# Mutating a minibinder against adenosylcobinamide kinase

The target is adenosylcobinamide kinase from Eubacteriales.

Target sequence: MKLIVGGMAQGKTAYLQKMAPRAVQNMADGRKWDWTSGEKPAAISHLEELIRRLLAEQEEPIAWLERYVKGSPKTVFLCTEVGNGIVPMKREERDWRETVGRACCMLAKQAHCVVRVSCGIGIVIKGEWQ

Starting binder sequence: GVEEFVKRLKSLGFDKDEEYAALIEKLANVLAAASEDTQKAVLEIFQENMPEAEEDFEYYKGRMSPEEYKAEVAEYLESLIALVEALMQ

Modelled complex:
Amino acid sequence: MKLIVGGMAQGKTAYLQKMAPRAVQNMADGRKWDWTSGEKPAAISHLEELIRRLLAEQEEPIAWLERYVKGSPKTVFLCTEVGNGIVPMKREERDWRETVGRACCMLAKQAHCVVRVSCGIGIVIKGEWQ
Amino acid sequence: GVEEFVKRLKSLGFDKDEEYAALIEKLANVLAAASEDTQKAVLEIFQENMPEAEEDFEYYKGRMSPEEYKAEVAEYLESLIALVEALMQ
Repeated sequence: MKLIVGGMAQGKTAYLQKMAPRAVQNMADGRKWDWTSGEKPAAISHLEELIRRLLAEQEEPIAWLERYVKGSPKTVFLCTEVGNGIVPMKREERDWRETVGRACCMLAKQAHCVVRVSCGIGIVIKGEWQ
Repeated sequence: GVEEFVKRLKSLGFDKDEEYAALIEKLANVLAAASEDTQKAVLEIFQENMPEAEEDFEYYKGRMSPEEYKAEVAEYLESLIALVEALMQ
């Protein structure tokens, strides 16, 4: 599987569109995707918001993602780098950001390719795009 | 070109805060100092990415604290400035 990270508005989907347009055509939006539907999309955007929704449903997002990747090893995840938080910050927001960070670390260890995108430009920080 | 892009950024409400207005002014100044070829290259990149940026900002406005949203907008504007500066070298 591949992991694409970058800050808000940095063009992660635009980058994927250049690299794998068919993956974008079969992309689930993590902000609204029904993870119970049985769908196996080629890509999942807004992984940080999928994690927020998993937490809200009292799932364990890291364990959930570990299971998901075993069943869907070719998935491309697009995740917003969250962590520019300013005080005050609610406990739920801190837990969410910590969970996103842990999930991205777990996914990066398993990924054969990790790309960081800034202004639509990707820098491969692990492996190769294949 | 530059004026059109800056106008588009302002239409997103980025210039309604004193810090946003300062960053937008800095971006406009750096763009104006760049060569015509650099301006064209950077604006093509920004315009290509702009629909995704607009969707993200629309989604998150009201879904995070005002302070967090402000920090994300500032980081976005700073990344645009950094790209222009990198391409001017």

All structures and binding effects described here are computed predictions rather than measurements.

## Trial 1: Ser11Ala

Ser11, in the binder's first helix, makes no lasting contact with the target. What does alanine do here?

Prediction: Binding is expected to stay about the same, and the starting design is kept. Ala11 also stays off the target, which probably explains why the hydroxyl is dispensable.

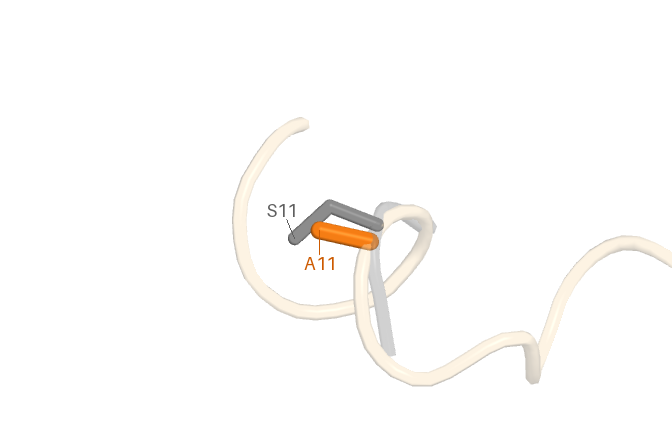
Ser11Ala, with the old side chain gray and the new one orange; target residues, blue in close-ups, are too distant to appear. Dashes in these pictures mark polar contacts in a single prediction; the text goes by what most predictions agree on, which may be fewer bonds.

## Trial 2: Asn49Trp and Phe57Ile

In binder helix 3, Asn49 hydrogen-bonds to the backbone of target Cys119, and Phe57 rests against target Met8 and Ala9. How do tryptophan and isoleucine compare?

Prediction: The pair is predicted to weaken binding and is dropped. No reliable bound arrangement emerges, so the new contacts are unknown. Tryptophan may be too bulky, or isoleucine may fail to replace the ring's packing.

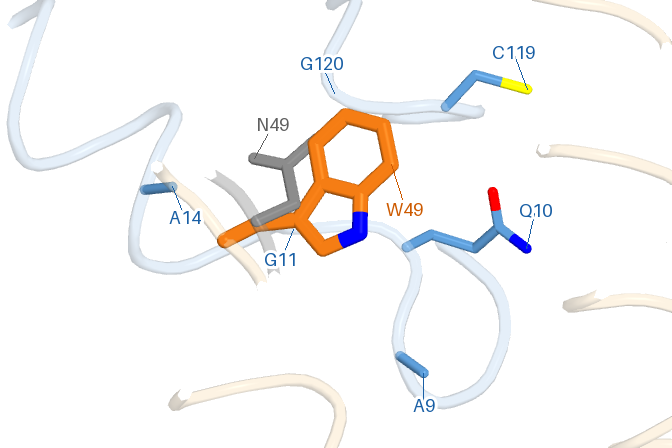
Asn49Trp near target Gly11, Ala14, Cys119 and Gly120.

## Trial 3: Glu67His and Glu72Asp

In binder helix 4, Glu67 touches target Ile86 and Glu72 touches target Met8. What follows when they become histidine and aspartate?

Prediction: Expected affinity hardly moves, so neither mutation is kept. His67 still meets Ile86. Asp72 retains Met8, touches target Gly83 and hydrogen-bonds to the backbone of Gly83 and Asn84. Meanwhile, the hydrogen bond to target His46 passes from binder Asp56 to Tyr60. The added contacts bring no evident net benefit.

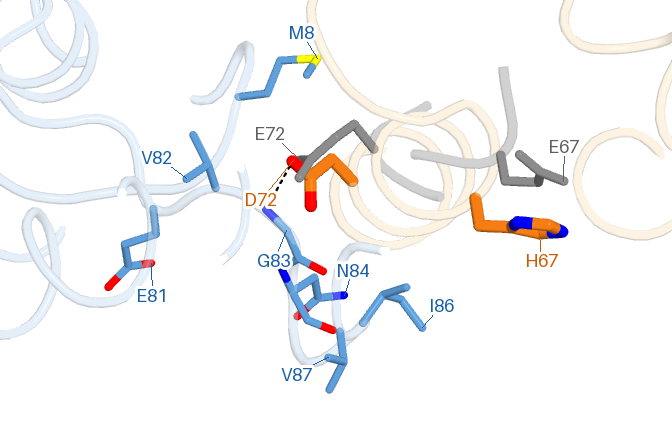
Glu72Asp and Glu67His with target Met8, Gly83, Asn84 and Ile86.

## Trial 4: Glu48Ala

Glu48, in binder helix 3, forms a salt bridge with target Lys18. What happens when alanine removes its charge?

Prediction: Binding is predicted to be essentially unchanged, and the starting design stays. Ala48 has no steady target partner. The lost bridge may be worth little because water competes for both charges.

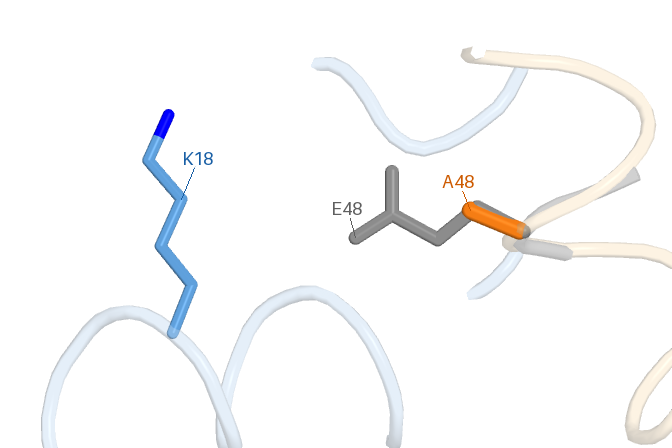
Glu48Ala beside target Lys18.

## Trial 5: Phe57Leu and Tyr76Pro

Binder Phe57 lies against target Met8 and Ala9, and Tyr76 reaches Ala9 from binder helix 4. What if they become leucine and proline?

Prediction: These mutations are expected to reduce affinity sharply and are discarded. The binder can no longer be placed on the target with confidence. Proline, lacking a backbone amide hydrogen, may disrupt helix 4, and losing both rings may also matter.

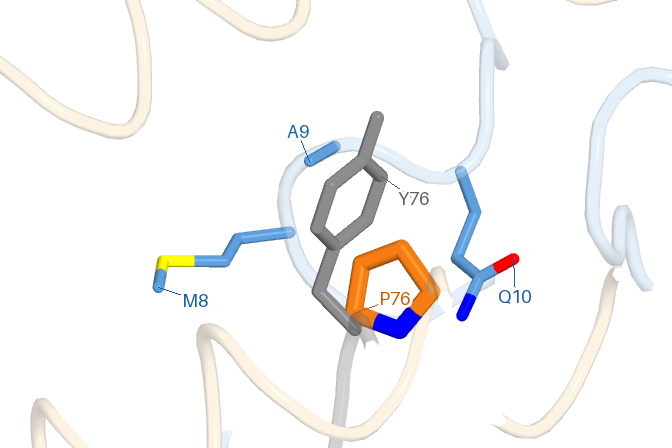
Tyr76Pro near target Met8, Ala9 and Gln10.

## Trial 6: Glu52Val and Phe57Tyr

Glu52, in binder helix 3, touches target Gly11 and Thr13 and hydrogen-bonds to the backbone of Lys12, Thr13 and Ala14. How does valine fare here, with tyrosine replacing binder Phe57 against target Met8 and Ala9?

Prediction: The combination is predicted to diminish binding greatly and is not kept. The modelled complex is too uncertain to assign contacts. Valine cannot reproduce glutamate's hydrogen bonds, though tyrosine's added hydroxyl could share the blame.

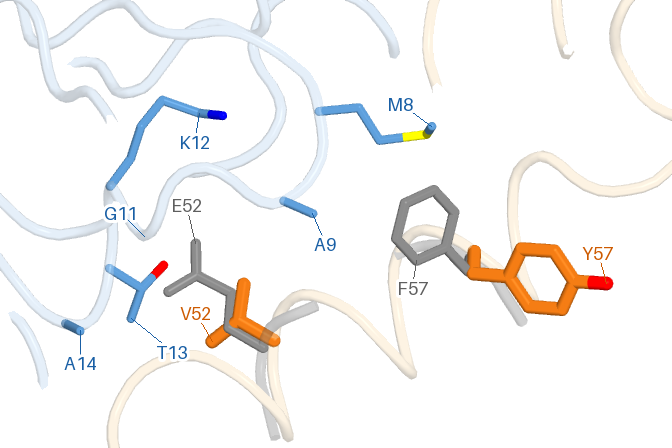
Glu52Val and Phe57Tyr with target Met8, Ala9 and Gly11 through Ala14.

## Trial 7: Glu72Asp and Leu80Tyr

In binder helix 4, Glu72 contacts target Met8, while Leu80 only grazes target Cys119. What do aspartate and tyrosine do together?

Prediction: They are predicted to boost binding greatly, making this the best design so far. Asp72 fits against target Met8, Val82 and Gly83 and hydrogen-bonds to the Gly83 and Asn84 backbone. Tyr80 and binder Ile45 now press against Cys119, while binder Asn49 loses its hydrogen bond there.

The shorter acid plausibly suits the target loop, and the larger ring may fill space by Cys119. Asp72 made the same hydrogen bonds without a gain in trial 3, which points toward Tyr80 or the combination, but neither mutation is tested alone.

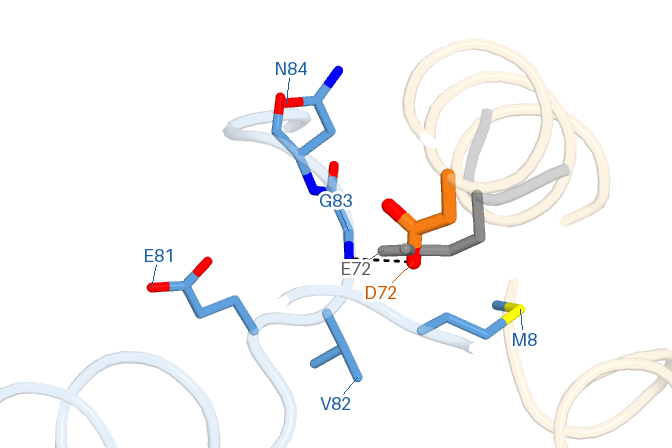
Glu72Asp with target Met8 and Glu81 through Asn84.

## Trial 8: Glu52Asp and Ala53Tyr

Binder Glu52 hydrogen-bonds to the target backbone from Lys12 to Ala14, and its neighbor Ala53 touches target Ala9. What comes of shortening the first to aspartate and enlarging the second to tyrosine?

Prediction: Relative to the best design so far, the pair is predicted to weaken binding severely, so it is dropped. Asp52 still touches target Gly11 and Thr13 but hydrogen-bonds only to the Thr13 backbone, and Tyr53 stays against Ala9. Aspartate may lack the reach, and tyrosine may crowd a close contact.

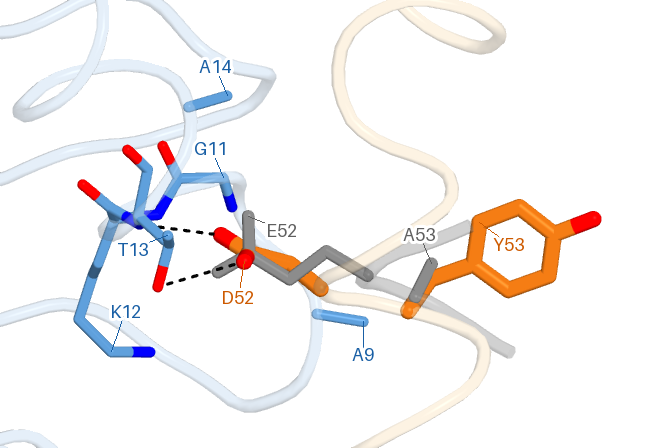
Glu52Asp and Ala53Tyr with target Ala9 and Gly11 through Ala14.

## Trial 9: Asn49Thr and Met64Leu

Binder Asn49 now only brushes target Gly11, Ala14, Cys119 and Gly120. Met64, in the loop between binder helices 3 and 4, contacts target Met8 and Val82. How do threonine and leucine compare?

Prediction: Together they are expected to enhance affinity, and both are carried forward. Thr49 settles against Gly11, while Leu64 keeps Val82 but leaves Met8. Compact threonine may fit the target loop better, and leucine has less flexibility to lose on binding, but their contributions cannot be separated.

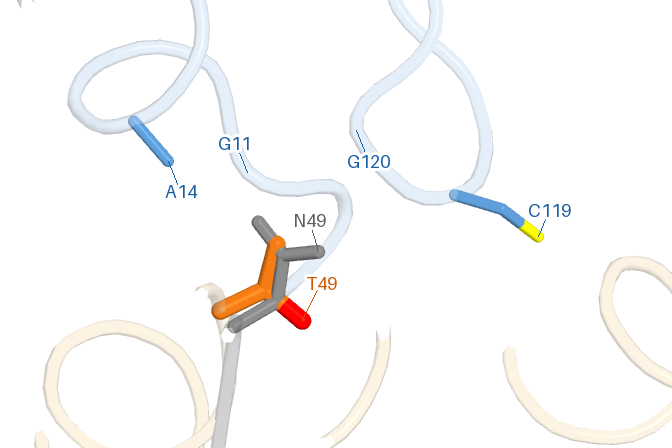
Asn49Thr near target Gly11, Ala14, Cys119 and Gly120.

## Trial 10: Glu55Asp

Glu55, in binder helix 3, makes a salt bridge with target Arg31. What is the effect of a shorter acid?

Prediction: Aspartate is predicted to strengthen binding and joins the best design so far. It forms the same bridge, so the contacts do not explain the gain. One possibility is that a shorter side chain costs less to hold in place.

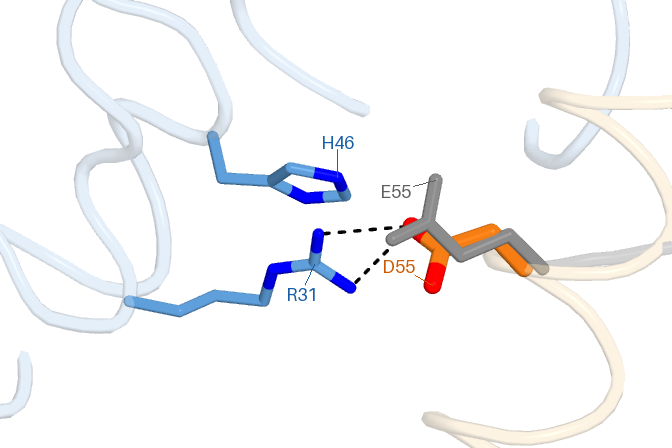
Glu55Asp with target Arg31 and His46.

## Trial 11: Met50Glu and Glu68Ala

Met50, in binder helix 3, has no steady target partner. Glu68, in helix 4, touches target Gly83, Ile86 and Pro88 and forms a salt bridge with Arg97. What if they become glutamate and alanine, respectively?

Prediction: Little change in affinity is expected, and neither is adopted. Glu50 stays off the target, Ala68 keeps only Ile86, and binder Tyr69 loses contact with target Met8. The Arg97 bridge seems dispensable, unless the other mutation masks its loss.

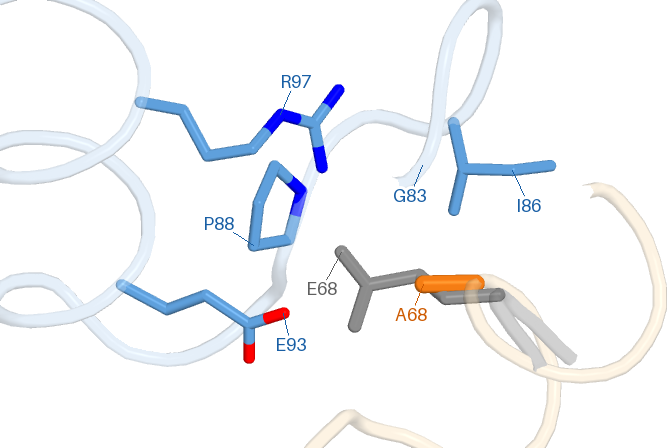
Glu68Ala with target Gly83, Ile86, Pro88, Glu93 and Arg97.

## Trial 12: Glu52Ala

Binder Glu52 still lies against target Gly11 and Thr13, hydrogen-bonding to the backbone of Lys12, Thr13 and Ala14. What does alanine alone do?

Prediction: This mutation is predicted to diminish binding, so glutamate stays. Ala52 makes no lasting target contact. These target residues begin a helix, where exposed backbone amides favor a negative charge, so the missing carboxylate is the likely cause.

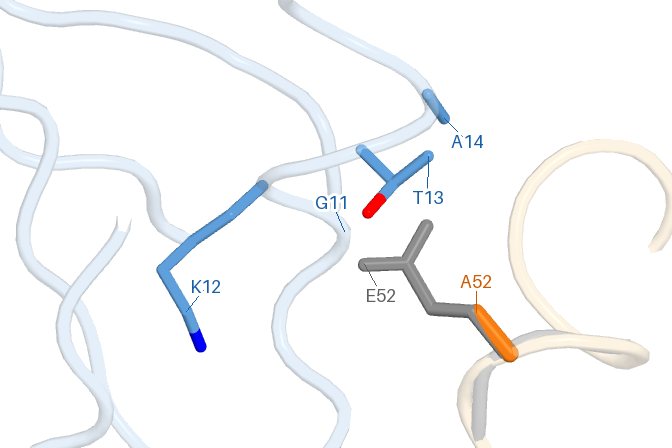
Glu52Ala beside target Gly11, Lys12, Thr13 and Ala14.

## Trial 13: Glu52Leu and Ala71His

Binder Glu52 caps that target helix, while Ala71, in binder helix 4, touches target Asn84 and Ile86. How do leucine and histidine fare in their places?

Prediction: They are expected to reduce affinity by a wide margin and are discarded. Leu52 touches only target Thr13, without hydrogen bonds. His71 keeps Ile86 and hydrogen-bonds to the Asn84 backbone, but binder Asp72 loses its own bond there. Losing the cap probably hurts, and histidine may add to the cost by unsettling Asp72.

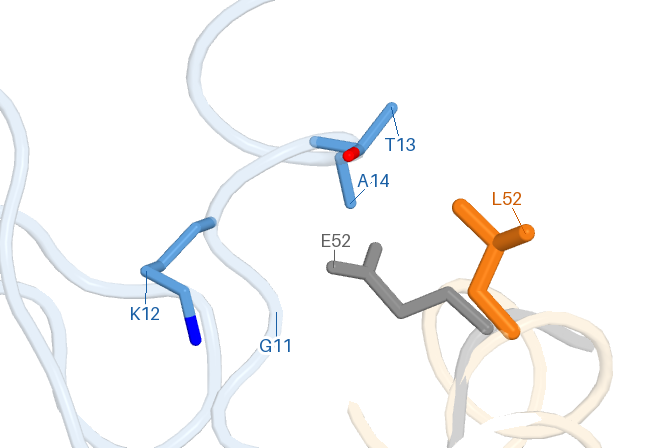
Glu52Leu beside target Gly11 through Ala14.

## Trial 14: Tyr20Gly and Glu68Ala

Tyr20, in binder helix 2, makes no persistent target contact, whereas binder Glu68 meets target Gly83, Ile86, Pro88 and Arg97. What happens when they shrink to glycine and alanine?

Prediction: Computed binding stays about level, and the pair is not kept. Gly20 remains off the interface, and Ala68 merely skims target Gly83, Ile86 and Glu93. As in trial 11, Glu68's contacts appear to add little.

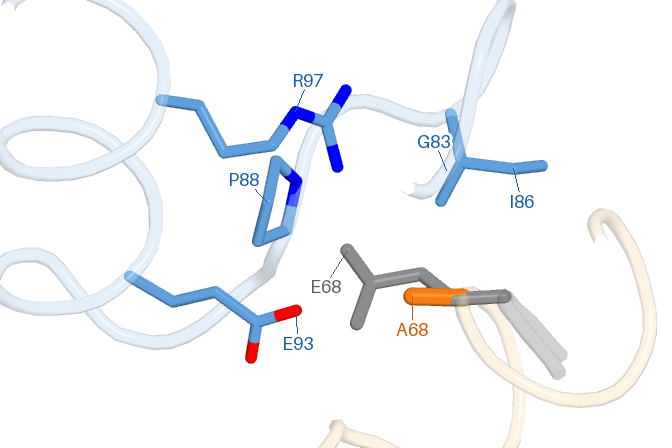
Glu68Ala near target Gly83, Ile86, Pro88, Glu93 and Arg97.

## Trial 15: Ala86Lys

Ala86, late in binder helix 4, has no regular contact with the target. What does lysine's positive charge do here?

Prediction: No appreciable shift in binding is predicted, and alanine stays. Lys86 finds no target partner, presumably because it is too far away.

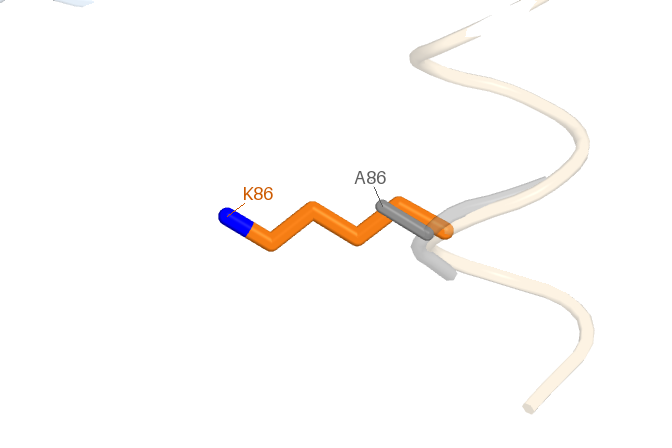
Ala86Lys, with no target residue close enough to draw.

## Trial 16: Glu54Lys

Glu54 sits in binder helix 3 without steadily touching the target. What follows from reversing its charge?

Prediction: Affinity is expected to remain similar, so the mutation is left out. Lys54 also lacks a partner and probably faces away from the target. Binder Tyr69 loses its contact with target Met8 at no apparent cost.

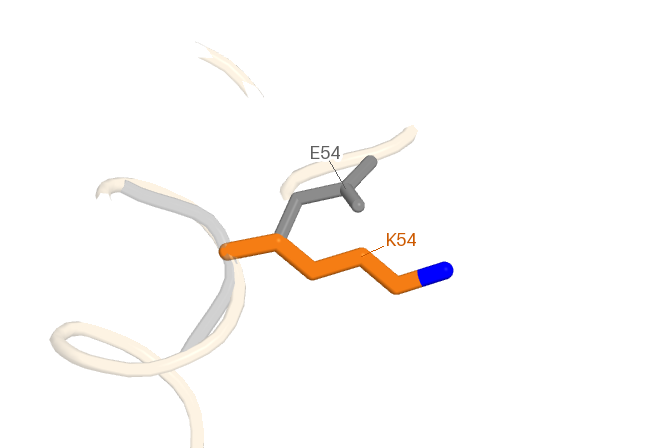
Glu54Lys, with no target residue near enough to appear.

## Trial 17: Leu43Ile

Leu43, also in binder helix 3, makes no sustained target contact. How does its isomer isoleucine compare?

Prediction: The swap leaves modelled binding much as it was and is not adopted. Ile43 stays off the target too, and the binder probably accommodates either hydrophobic shape.

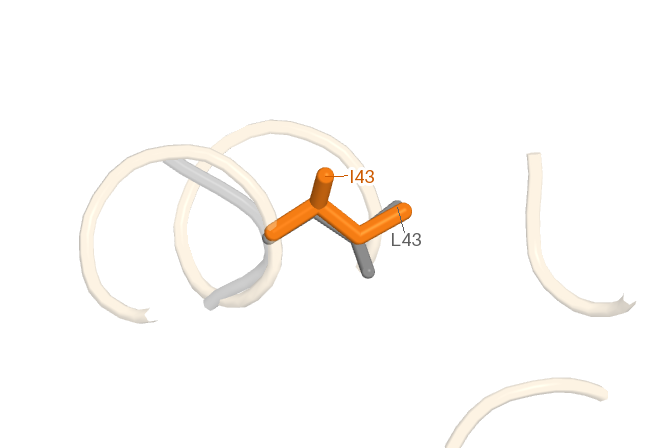
Leu43Ile, with no target residue within drawing range.

## The final design

The best design overall comes from trial 10 and carries Asn49Thr, Glu55Asp, Met64Leu, Glu72Asp and Leu80Tyr. Together they are predicted to strengthen binding greatly over the start, and the interface is modelled with confidence.

Final sequence: GVEEFVKRLKSLGFDKDEEYAALIEKLANVLAAASEDTQKAVLEIFQETMPEAEDDFEYYKGRLSPEEYKADVAEYLESYIALVEALMQ

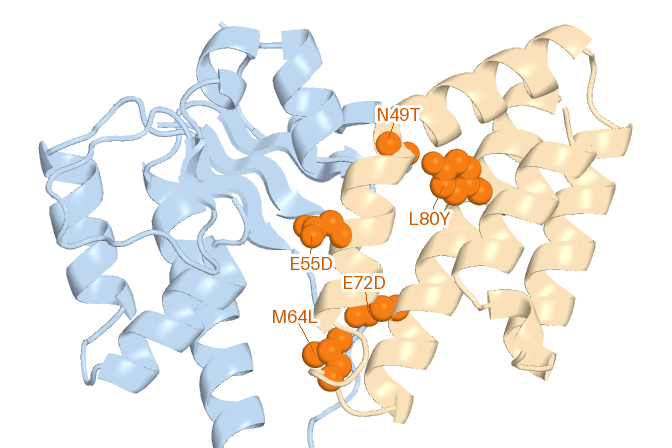
The final complex, with the target pale blue, the binder pale orange and side chains that differ from the start as orange spheres.

## What this target wants from a binder

The predictions favor an interface built on binder helices 3 and 4. The clearest preference is glutamate at position 52, reaching the backbone of target Lys12 through Ala14. At position 55, facing target Arg31, the shorter aspartate is favored, so each acid needs a length suited to its site.

Other preferences rest on paired mutations. Asp72 at the target's Gly83 and Asn84 backbone is favored together with aromatic Tyr80 against target Cys119. Compact Thr49 by target Gly11 is favored together with hydrophobic Leu64 on target Val82. Binder Asp56, Tyr59 and Tyr60 add packing and hydrogen bonds, but their importance is untested.

The predictions argue against replacing Glu52. Less certainly, since these changes never come alone, they discourage replacing Phe57 against target Met8 and Ala9, putting proline at 76, or adding bulky rings at 49, 53 or 71. The salt bridges of binder Glu48 and Glu68 appear optional, and the mutations tried away from the interface offer no predicted gain.